# Editing a minibinder against pantetheine-phosphate adenylyltransferase

The target is pantetheine-phosphate adenylyltransferase from Bacillota.

Target sequence: MKVIYPGSFDPITLGHLDIIGRATKKFDKVYVAILNNIRKNYLFDEEERKKIIEDACKNFRNVEVVIFDGLLVDLCDKLQVYNILRGLRMISDYEAEVQMALTNKSMNEEIETYFMVSSPSYSHVSSTLVKEIVHYNGDFKKLVPDLAYKMLKEIEI

Starting binder, 63 residues: MDFELTATARDRSPEEVFIELFEQALEILRREGAPDEFILIQKQSEAPDGNALLTIEVRRIDD

The predicted pose of the binder on its target:
Amino acid sequence: MKVIYPGSFDPITLGHLDIIGRATKKFDKVYVAILNNIRKNYLFDEEERKKIIEDACKNFRNVEVVIFDGLLVDLCDKLQVYNILRGLRMISDYEAEVQMALTNKSMNEEIETYFMVSSPSYSHVSSTLVKEIVHYNGDFKKLVPDLAYKMLKEIEI
Amino acid sequence: MDFELTATARDRSPEEVFIELFEQALEILRREGAPDEFILIQKQSEAPDGNALLTIEVRRIDD
């Protein structure tokens, strides 16, 4: 069984990587899908984000990183994969995730949504937190994979 | 321990029912001390009477 793990991944965090690692044990194939929001200002372009994720996942044999410009339901049709994986980092996240899963199901009844709860060590880790710590010159080394760390250190802000 | 929680969305929206089922499933998993060892699946079907039948299915990741 194959699954799509969608997100912006700007950058990917160790919380995301934890979810991916556990997903590779449950699913035969994990598509880590970079989906852009037109209104979002990203630290890294799509190709930079893809490079970071591929490096972080290089030891997983069943991970493929894809970039897609469009609706998640259209990516499902393109890949012929109708299982969506979402992470739950905090208890309040599931309300928005339930609504999103219902919306996707209404657009295509074949879609099933799978949820993985973040490990306790990563329950508060997010790309937004990483960006904030970077902005204030804090220590973010333990929040992101090595390549993301190196590339974030090179950003002049 | 695999389990499922099921309810019919009679007078409430499917969103309200799923939020309740998620709260119940996560409470069970938190008491067991291992929420990150499980995957949750949001499923919906139609009961014979036409009402939505809503399920949160809980499975161990390594099984």
């Amino acid at each position: 069984m194959k699954v799509i793990y969608p997100g912006s991944f700007d950058p990917i965090t160790l919380g995301h990587l934890d979810i991916i690692g556990r997903a590779t044990k449950k699913f035969d194939k994990v598509y880590v899908a970079i989906l852009n929001n037109i209104r979002k200002n990203y630290l890294f372009d799509e190709e930079e984000r893809k490079k970071i994720i591929e490096d972080a996942c290089k030891n997983f044999r069943n991970v493929e990183v894809v970039i897609f410009d469009g609706l998640l339901v259209d990516l499902c049709d393109k890949l012929q994969v109708y299982n969506i994986l979402r992470g739950l980092r905090m208890i309040s996240d599931y309300e928005a995730e339930v609504q999103m899963a219902l919306t996707n199901k209404s657009m295509n009844e074949e879609i099933e949504t799978y949820f993985m709860v973040s490990s306790p060590s990563y329950s508060h880790v997010s790309s937004t937190l990483v960006k904030e710590i970077v902005h204030y010159n804090g220590d973010f080394k333990k929040l992101v994979p090595d390549l993301a760390y190196k590339m974030l250190k090179e950003i002049e802000i | 321990m695999d389990f499922e929680l099921t309810a019919t969305a009679r007078d409430r929206s499917p969103e309200e029912v799923f939020i309740e089922l998620f709260e119940q499933a996560l409470e069970i998993l938190r008491r067991e001390g291992a929420p990150d060892e499980f995957i949750l699946i949001q499923k919906q079907s139609e009961a014979p009477d036409g009402n939505a039948l809503l399920t949160i299915e809980v499975r161990r990741i390594d099984d």

All structures and binding effects here come from computation, not measurement.

## 1. I19V

In the binder's first helix, I19 rests against the target's helical Y94 and E95. With the starting design as the baseline, what is the predicted verdict on I19V?

No real change, so the baseline stays. Valine gives up Y94, keeps E95 and picks up the target's V98. A slightly smaller hydrophobic side chain seems to serve equally well.

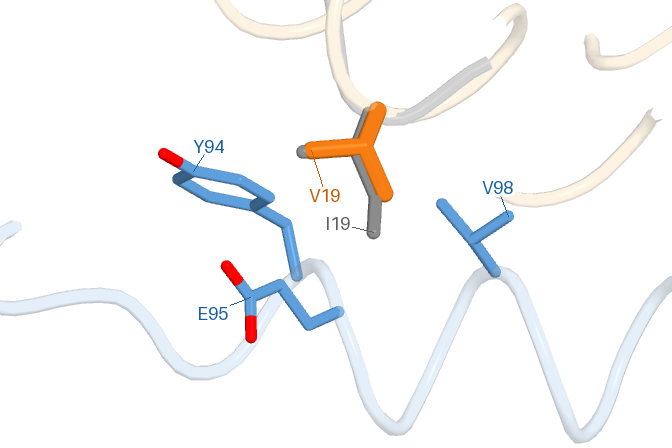
I19V beside target Y94, E95 and V98, with the old side chain gray, the new one orange and target residues blue. In every panel, a dashed line is a polar contact in that particular model; the description keeps to bonds found in a majority of the models.

## 2. L26V

Farther along that helix, binder L26 also leans on target Y94. Is the L26V mutant predicted to bind more strongly than the baseline, or more weakly?

More weakly, and the edit is dropped. Valine only grazes the target's Y94 and V117, and a new contact between binder E15 and target V98 does not compensate. Leucine's reach probably matters, and valine is also less suited to a helix.

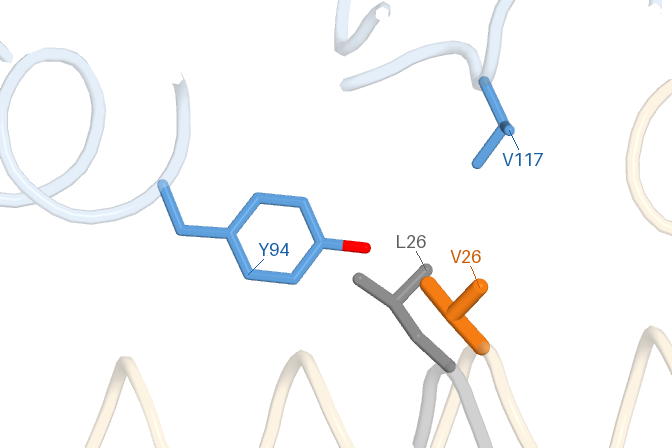
L26V with target Y94 and V117.

## 3. E23K, I39W and K43Q

The binder's helical E23 hydrogen-bonds to target Y94, near the like-charged E95. In the binder's second strand, I39 contacts target F27, Y114 and M116, while K43 brushes target E112. How do E23K, I39W and K43Q rate together?

Very harmful to predicted binding, and none is kept. Lysine loses the hydrogen bond and scarcely reaches Y94, while glutamine remains peripheral. Tryptophan adds target K26, but binder I61 loses target M116. Either the lost hold on Y94 or crowding by tryptophan could be responsible.

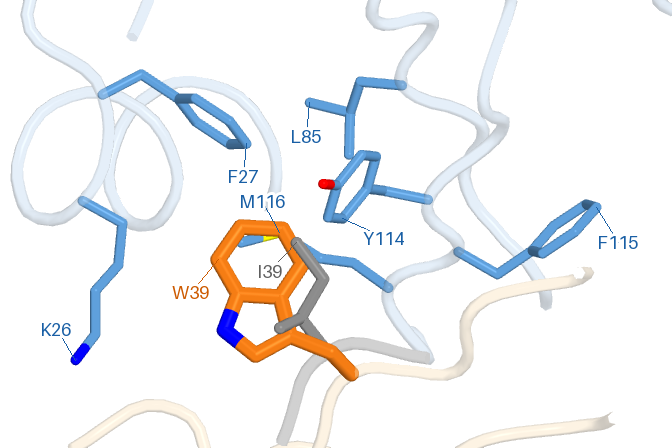
I39W among target K26, F27, Y114 and M116.

## 4. P35E

P35 sits in a binder loop, against V117 of a target strand. Is predicted binding lost with P35E?

No, it is preserved, and the baseline stands. Glutamate also lies against V117, suggesting that this contact does not need proline's rigid ring.

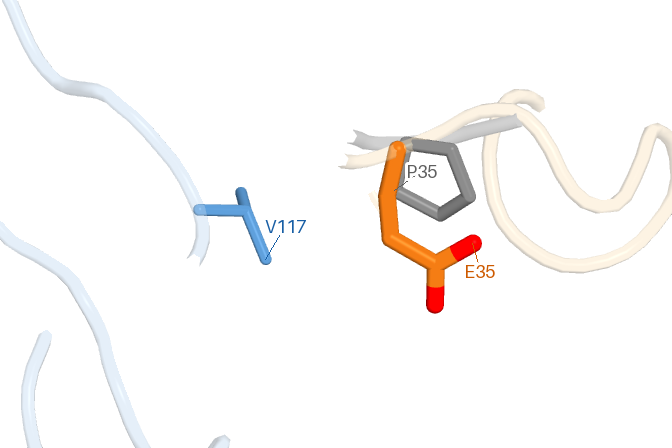
P35E next to target V117.

## 5. I19N, L26V and Q44N

Binder I19 touches target Y94 and E95, binder L26 touches Y94, and the binder's strand residue Q44 skims target L102 and K105. What is the expected outcome of I19N, L26V and Q44N?

Binding is likely impaired, so all are discarded. N19 retains only E95, V26 shifts to target I91, and N44 stays marginal. Both helix positions thus leave Y94. L26V was unfavorable alone and could explain the decline without the other edits.

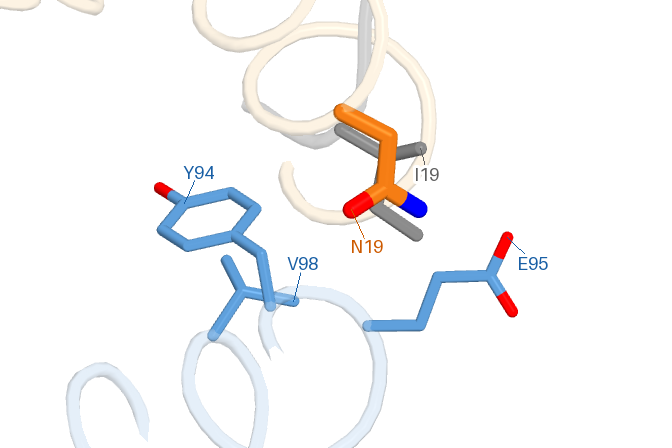
I19N near target Y94, E95 and V98.

## 6. F18S

The binder's helical F18 covers V98 and L102 on a target helix. What is the predicted verdict on F18S?

Unfavorable: binding weakens, and F18 stays. Serine hardly reaches either residue. Binder Q42 gains a contact with L102, but binder P14 loses one. A small polar side chain probably leaves this hydrophobic patch poorly covered.

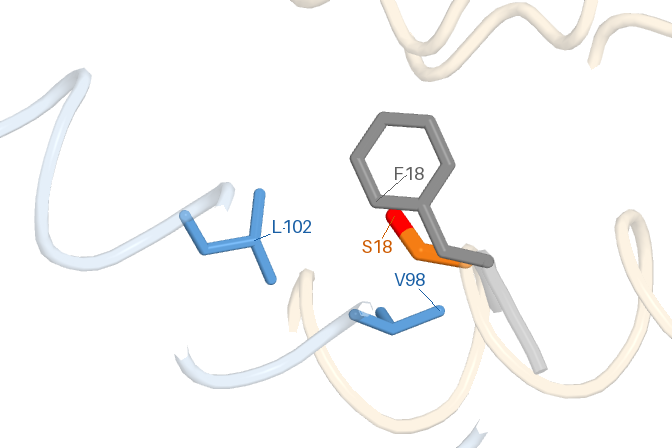
F18S opposite target V98 and L102.

## 7. P14D, I39Y and L40I

The binder's helical P14 touches target L102. In the binder strand, I39 meets target F27, Y114 and M116, and L40 pairs backbone to backbone with target F115. Do P14D, I39Y and L40I make a stronger or weaker predicted binder?

Neither; it binds about equally, and the baseline is unchanged. Aspartate nearly loses L102. Tyrosine trades F27 for packing and a hydrogen bond with target K26. Isoleucine keeps the backbone pairing and adds packing on F115. Gains and losses may cancel, or each may be small.

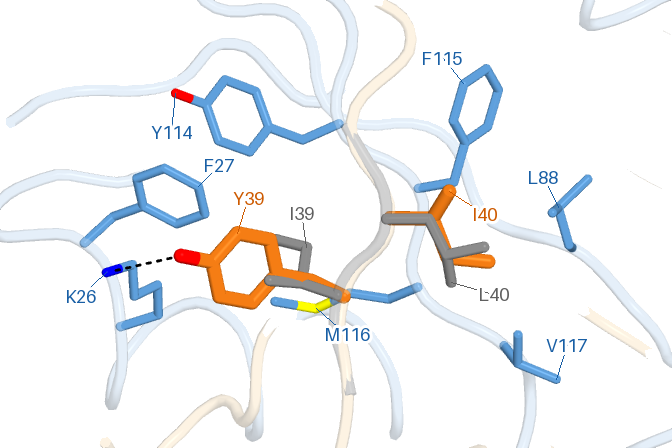
I39Y and L40I with target K26, F27, Y114, F115 and M116.

## 8. E23Q

Binder E23 packs against and hydrogen-bonds to target Y94, close to the target's negatively charged E95. How does E23Q rate?

Most likely neutral for predicted binding, so it is not adopted. Glutamine keeps both interactions with Y94 and removes the like-charge pairing. That repulsion apparently costs little.

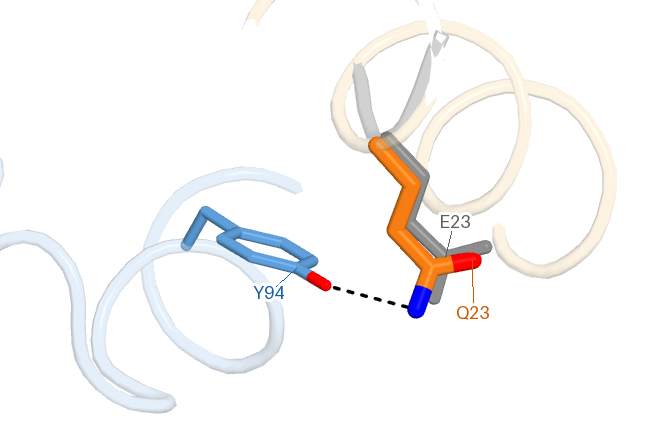
E23Q beside target Y94.

## 9. L40F

Binder L40 holds the target strand through backbone hydrogen bonding with F115. Is predicted binding lost with L40F?

No, it is gained, and this mutant becomes the baseline. Phenylalanine keeps the pairing and lays its ring against target F115 and V117, plausibly filling hydrophobic space that leucine left open.

The binder helix also resettles. Its E15 gains target V98, F18 gains Y94, F22 exchanges V98 and F115 for I91, and L26 leaves Y94. These shifts may contribute too.

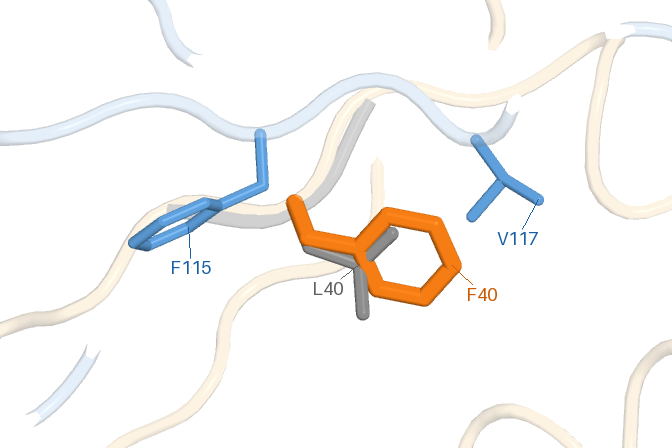
L40F against target F115 and V117.

## 10. F22M, D36E and I41W

The binder's helical F22 now contacts target L88, I91 and Y94. Its loop residue D36 hydrogen-bonds to target S119 and, through the backbone, to target R22. Its strand residue I41 touches target Y114. What is the expected outcome of F22M, D36E and I41W?

Binding is likely improved, and all three join L40F in the baseline. Methionine keeps I91 and Y94 but releases L88. Glutamate retains the R22 bond and rests on S119 without hydrogen-bonding to it. Tryptophan keeps Y114 and adds packing and a hydrogen bond with target E112. Binder P35 also regains target V117. This mutant alone cannot show which edit helps.

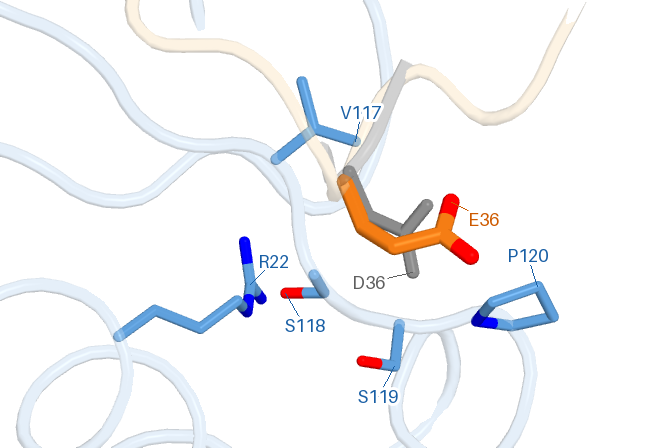
D36E near target R22, V117, S118, S119 and P120.

## 11. E15R, I39V and W41I

The binder's helical E15 lies on target V98 and L102. Binder I39 contacts target K26, F27, Y114 and M116, and binder W41 engages target E112 and Y114. What is the predicted verdict on E15R, I39V and W41I?

No real change, and the baseline holds. Arginine keeps V98, loses L102 and hydrogen-bonds to the backbone of target E95. Valine retains only Y114 and M116, and isoleucine only Y114. Binder R60 gains a backbone hydrogen bond with target K26. The new bonds may offset the losses, or the lost contacts may matter little.

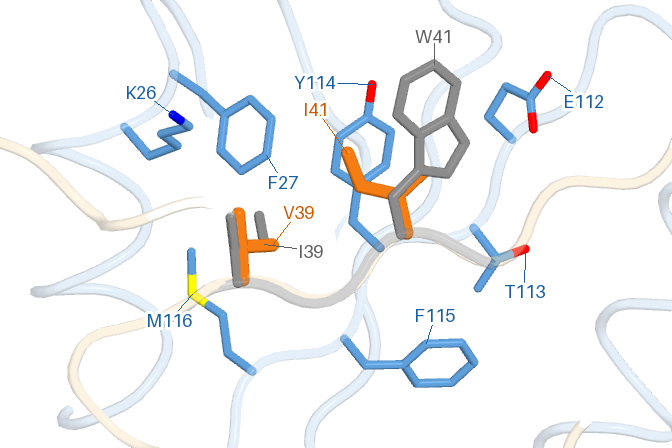
I39V and W41I with target K26, F27, E112, Y114 and M116.

## 12. F18I, M22V and D62Y

Binder F18 spans target Y94, V98 and L102, and binder M22 contacts target I91 and Y94. In the binder's tail, D62 grazes target K25. Do F18I, M22V and D62Y make a stronger or weaker predicted binder?

A much weaker one, and the mutant is set aside. I18 keeps only V98, V22 keeps only Y94, and Y62 remains peripheral. Binder E23 and L26 slide from target I91 to Y94, while binder F40 trades target V117 for L88. Shorter, branched side chains probably seat the helix poorly, though the edits' shares cannot be separated.

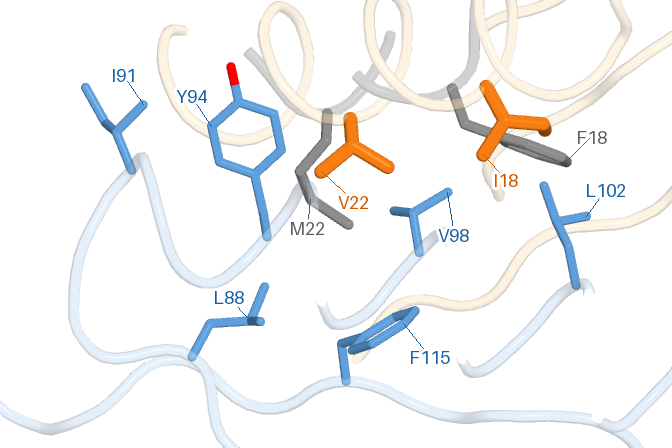
M22V and F18I facing target I91, Y94, V98 and L102.

## 13. E15L, M22A and W41Y

Binder E15 touches target V98 and L102, M22 touches target I91 and Y94, and W41 engages target E112 and Y114. How do E15L, M22A and W41Y rate?

Most likely very harmful to predicted binding, so none is kept. Leucine swaps L102 for target Q99, alanine loses I91, and tyrosine loses E112. Binder F18 also leaves target Y94, and binder I19 leaves V98. Shortening M22 is a plausible cause, since it also features in mutant 12, but it is not tested alone.

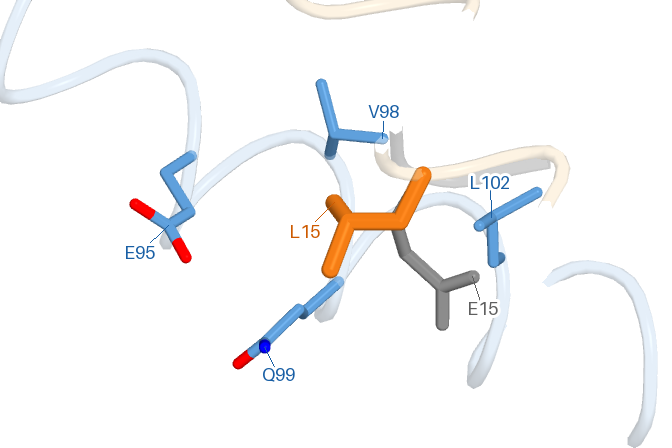
E15L near target E95, V98, Q99 and L102.

## 14. E36V

In the binder loop, E36 rests on target S119 and makes a backbone hydrogen bond with target R22. Is predicted binding lost with E36V?

Yes, it declines sharply, and E36 stays. The R22 bond survives, but the S119 contact disappears. Aspartate and glutamate both reach that serine, so the site seems to favor a polar, perhaps acidic, side chain. Branched valine might also strain the loop; the lost contact alone hardly explains so large a drop.

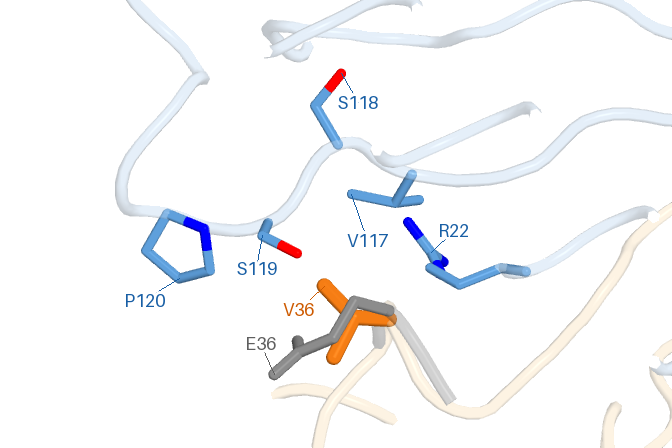
E36V with target R22 and S119.

## 15. W41I

Binder W41 lies against target Y114 and E112, hydrogen-bonding to the latter. What is the expected outcome of W41I?

Binding is likely comparable, and the baseline keeps tryptophan. Isoleucine holds Y114 but loses E112, and binder Q42 loses target F115. Those contacts appear dispensable, which suggests that the gain in mutant 10 owes more to F22M, D36E or both.

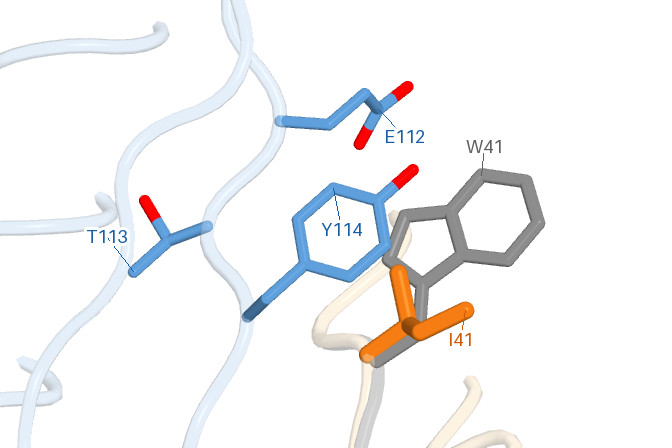
W41I beside target E112, T113 and Y114.

## 16. I39V

Binder I39 nestles among target K26, F27, Y114 and M116. What is the predicted verdict on I39V?

No real change, so isoleucine stays. Valine loses only F27, and binder R60 gains a backbone hydrogen bond with target K26. In line with mutants 7 and 11, contact with F27 seems optional.

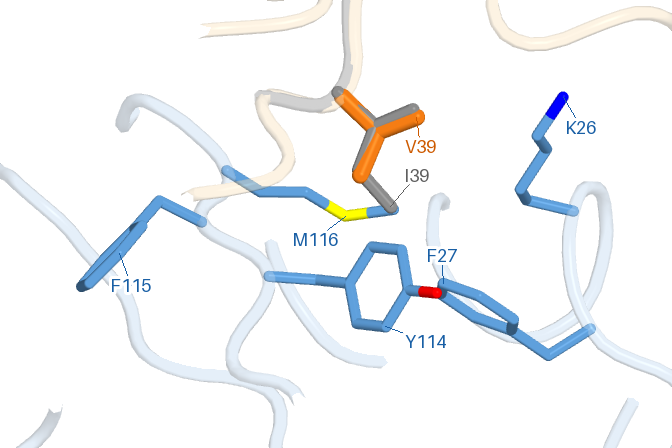
I39V among target K26, F27, Y114 and M116.

## What the target asks of a binder

The best design is mutant 10, carrying F22M, D36E, L40F and I41W. It is predicted to bind more strongly than the start, with a confidently modelled interface.

Final binder: MDFELTATARDRSPEEVFIELMEQALEILRREGAPEEFIFWQKQSEAPDGNALLTIEVRRIDD

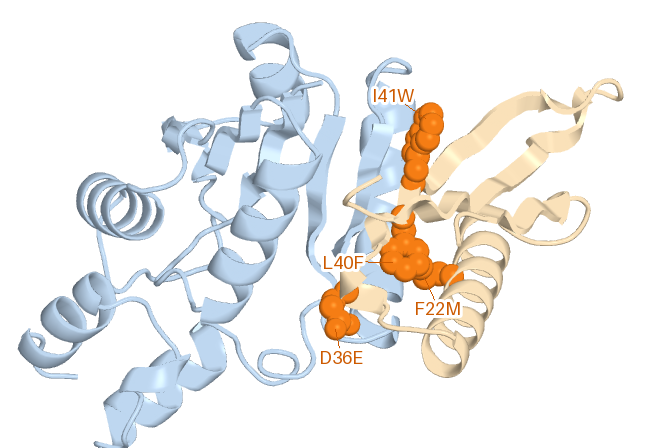
The final complex, with the target pale blue, the binder pale orange and side chains that differ from the start as orange spheres.

The predictions favor a binder strand paired with the target's backbone at T113 and F115, through binder positions 42 and 40. Phenylalanine at 40 adds packing on target F115 and V117, and gives the clearest gain from a single edit. Binder positions 39 and 41 are more forgiving, accepting smaller hydrophobic residues that still touch target Y114.

Alongside, the predictions favor a helix covering target I91, Y94, V98 and L102, with a large aromatic at binder position 18, a long hydrophobic residue such as methionine at 22, and leucine at 26. In the loop, they favor an acidic residue at 36, facing target S119.

The edits to avoid, as modelled, are serine at binder position 18 and valine at 26 or 36. Shortening position 22 and combining E23K with I39W are also suspect, though that evidence comes only from mutants with several edits.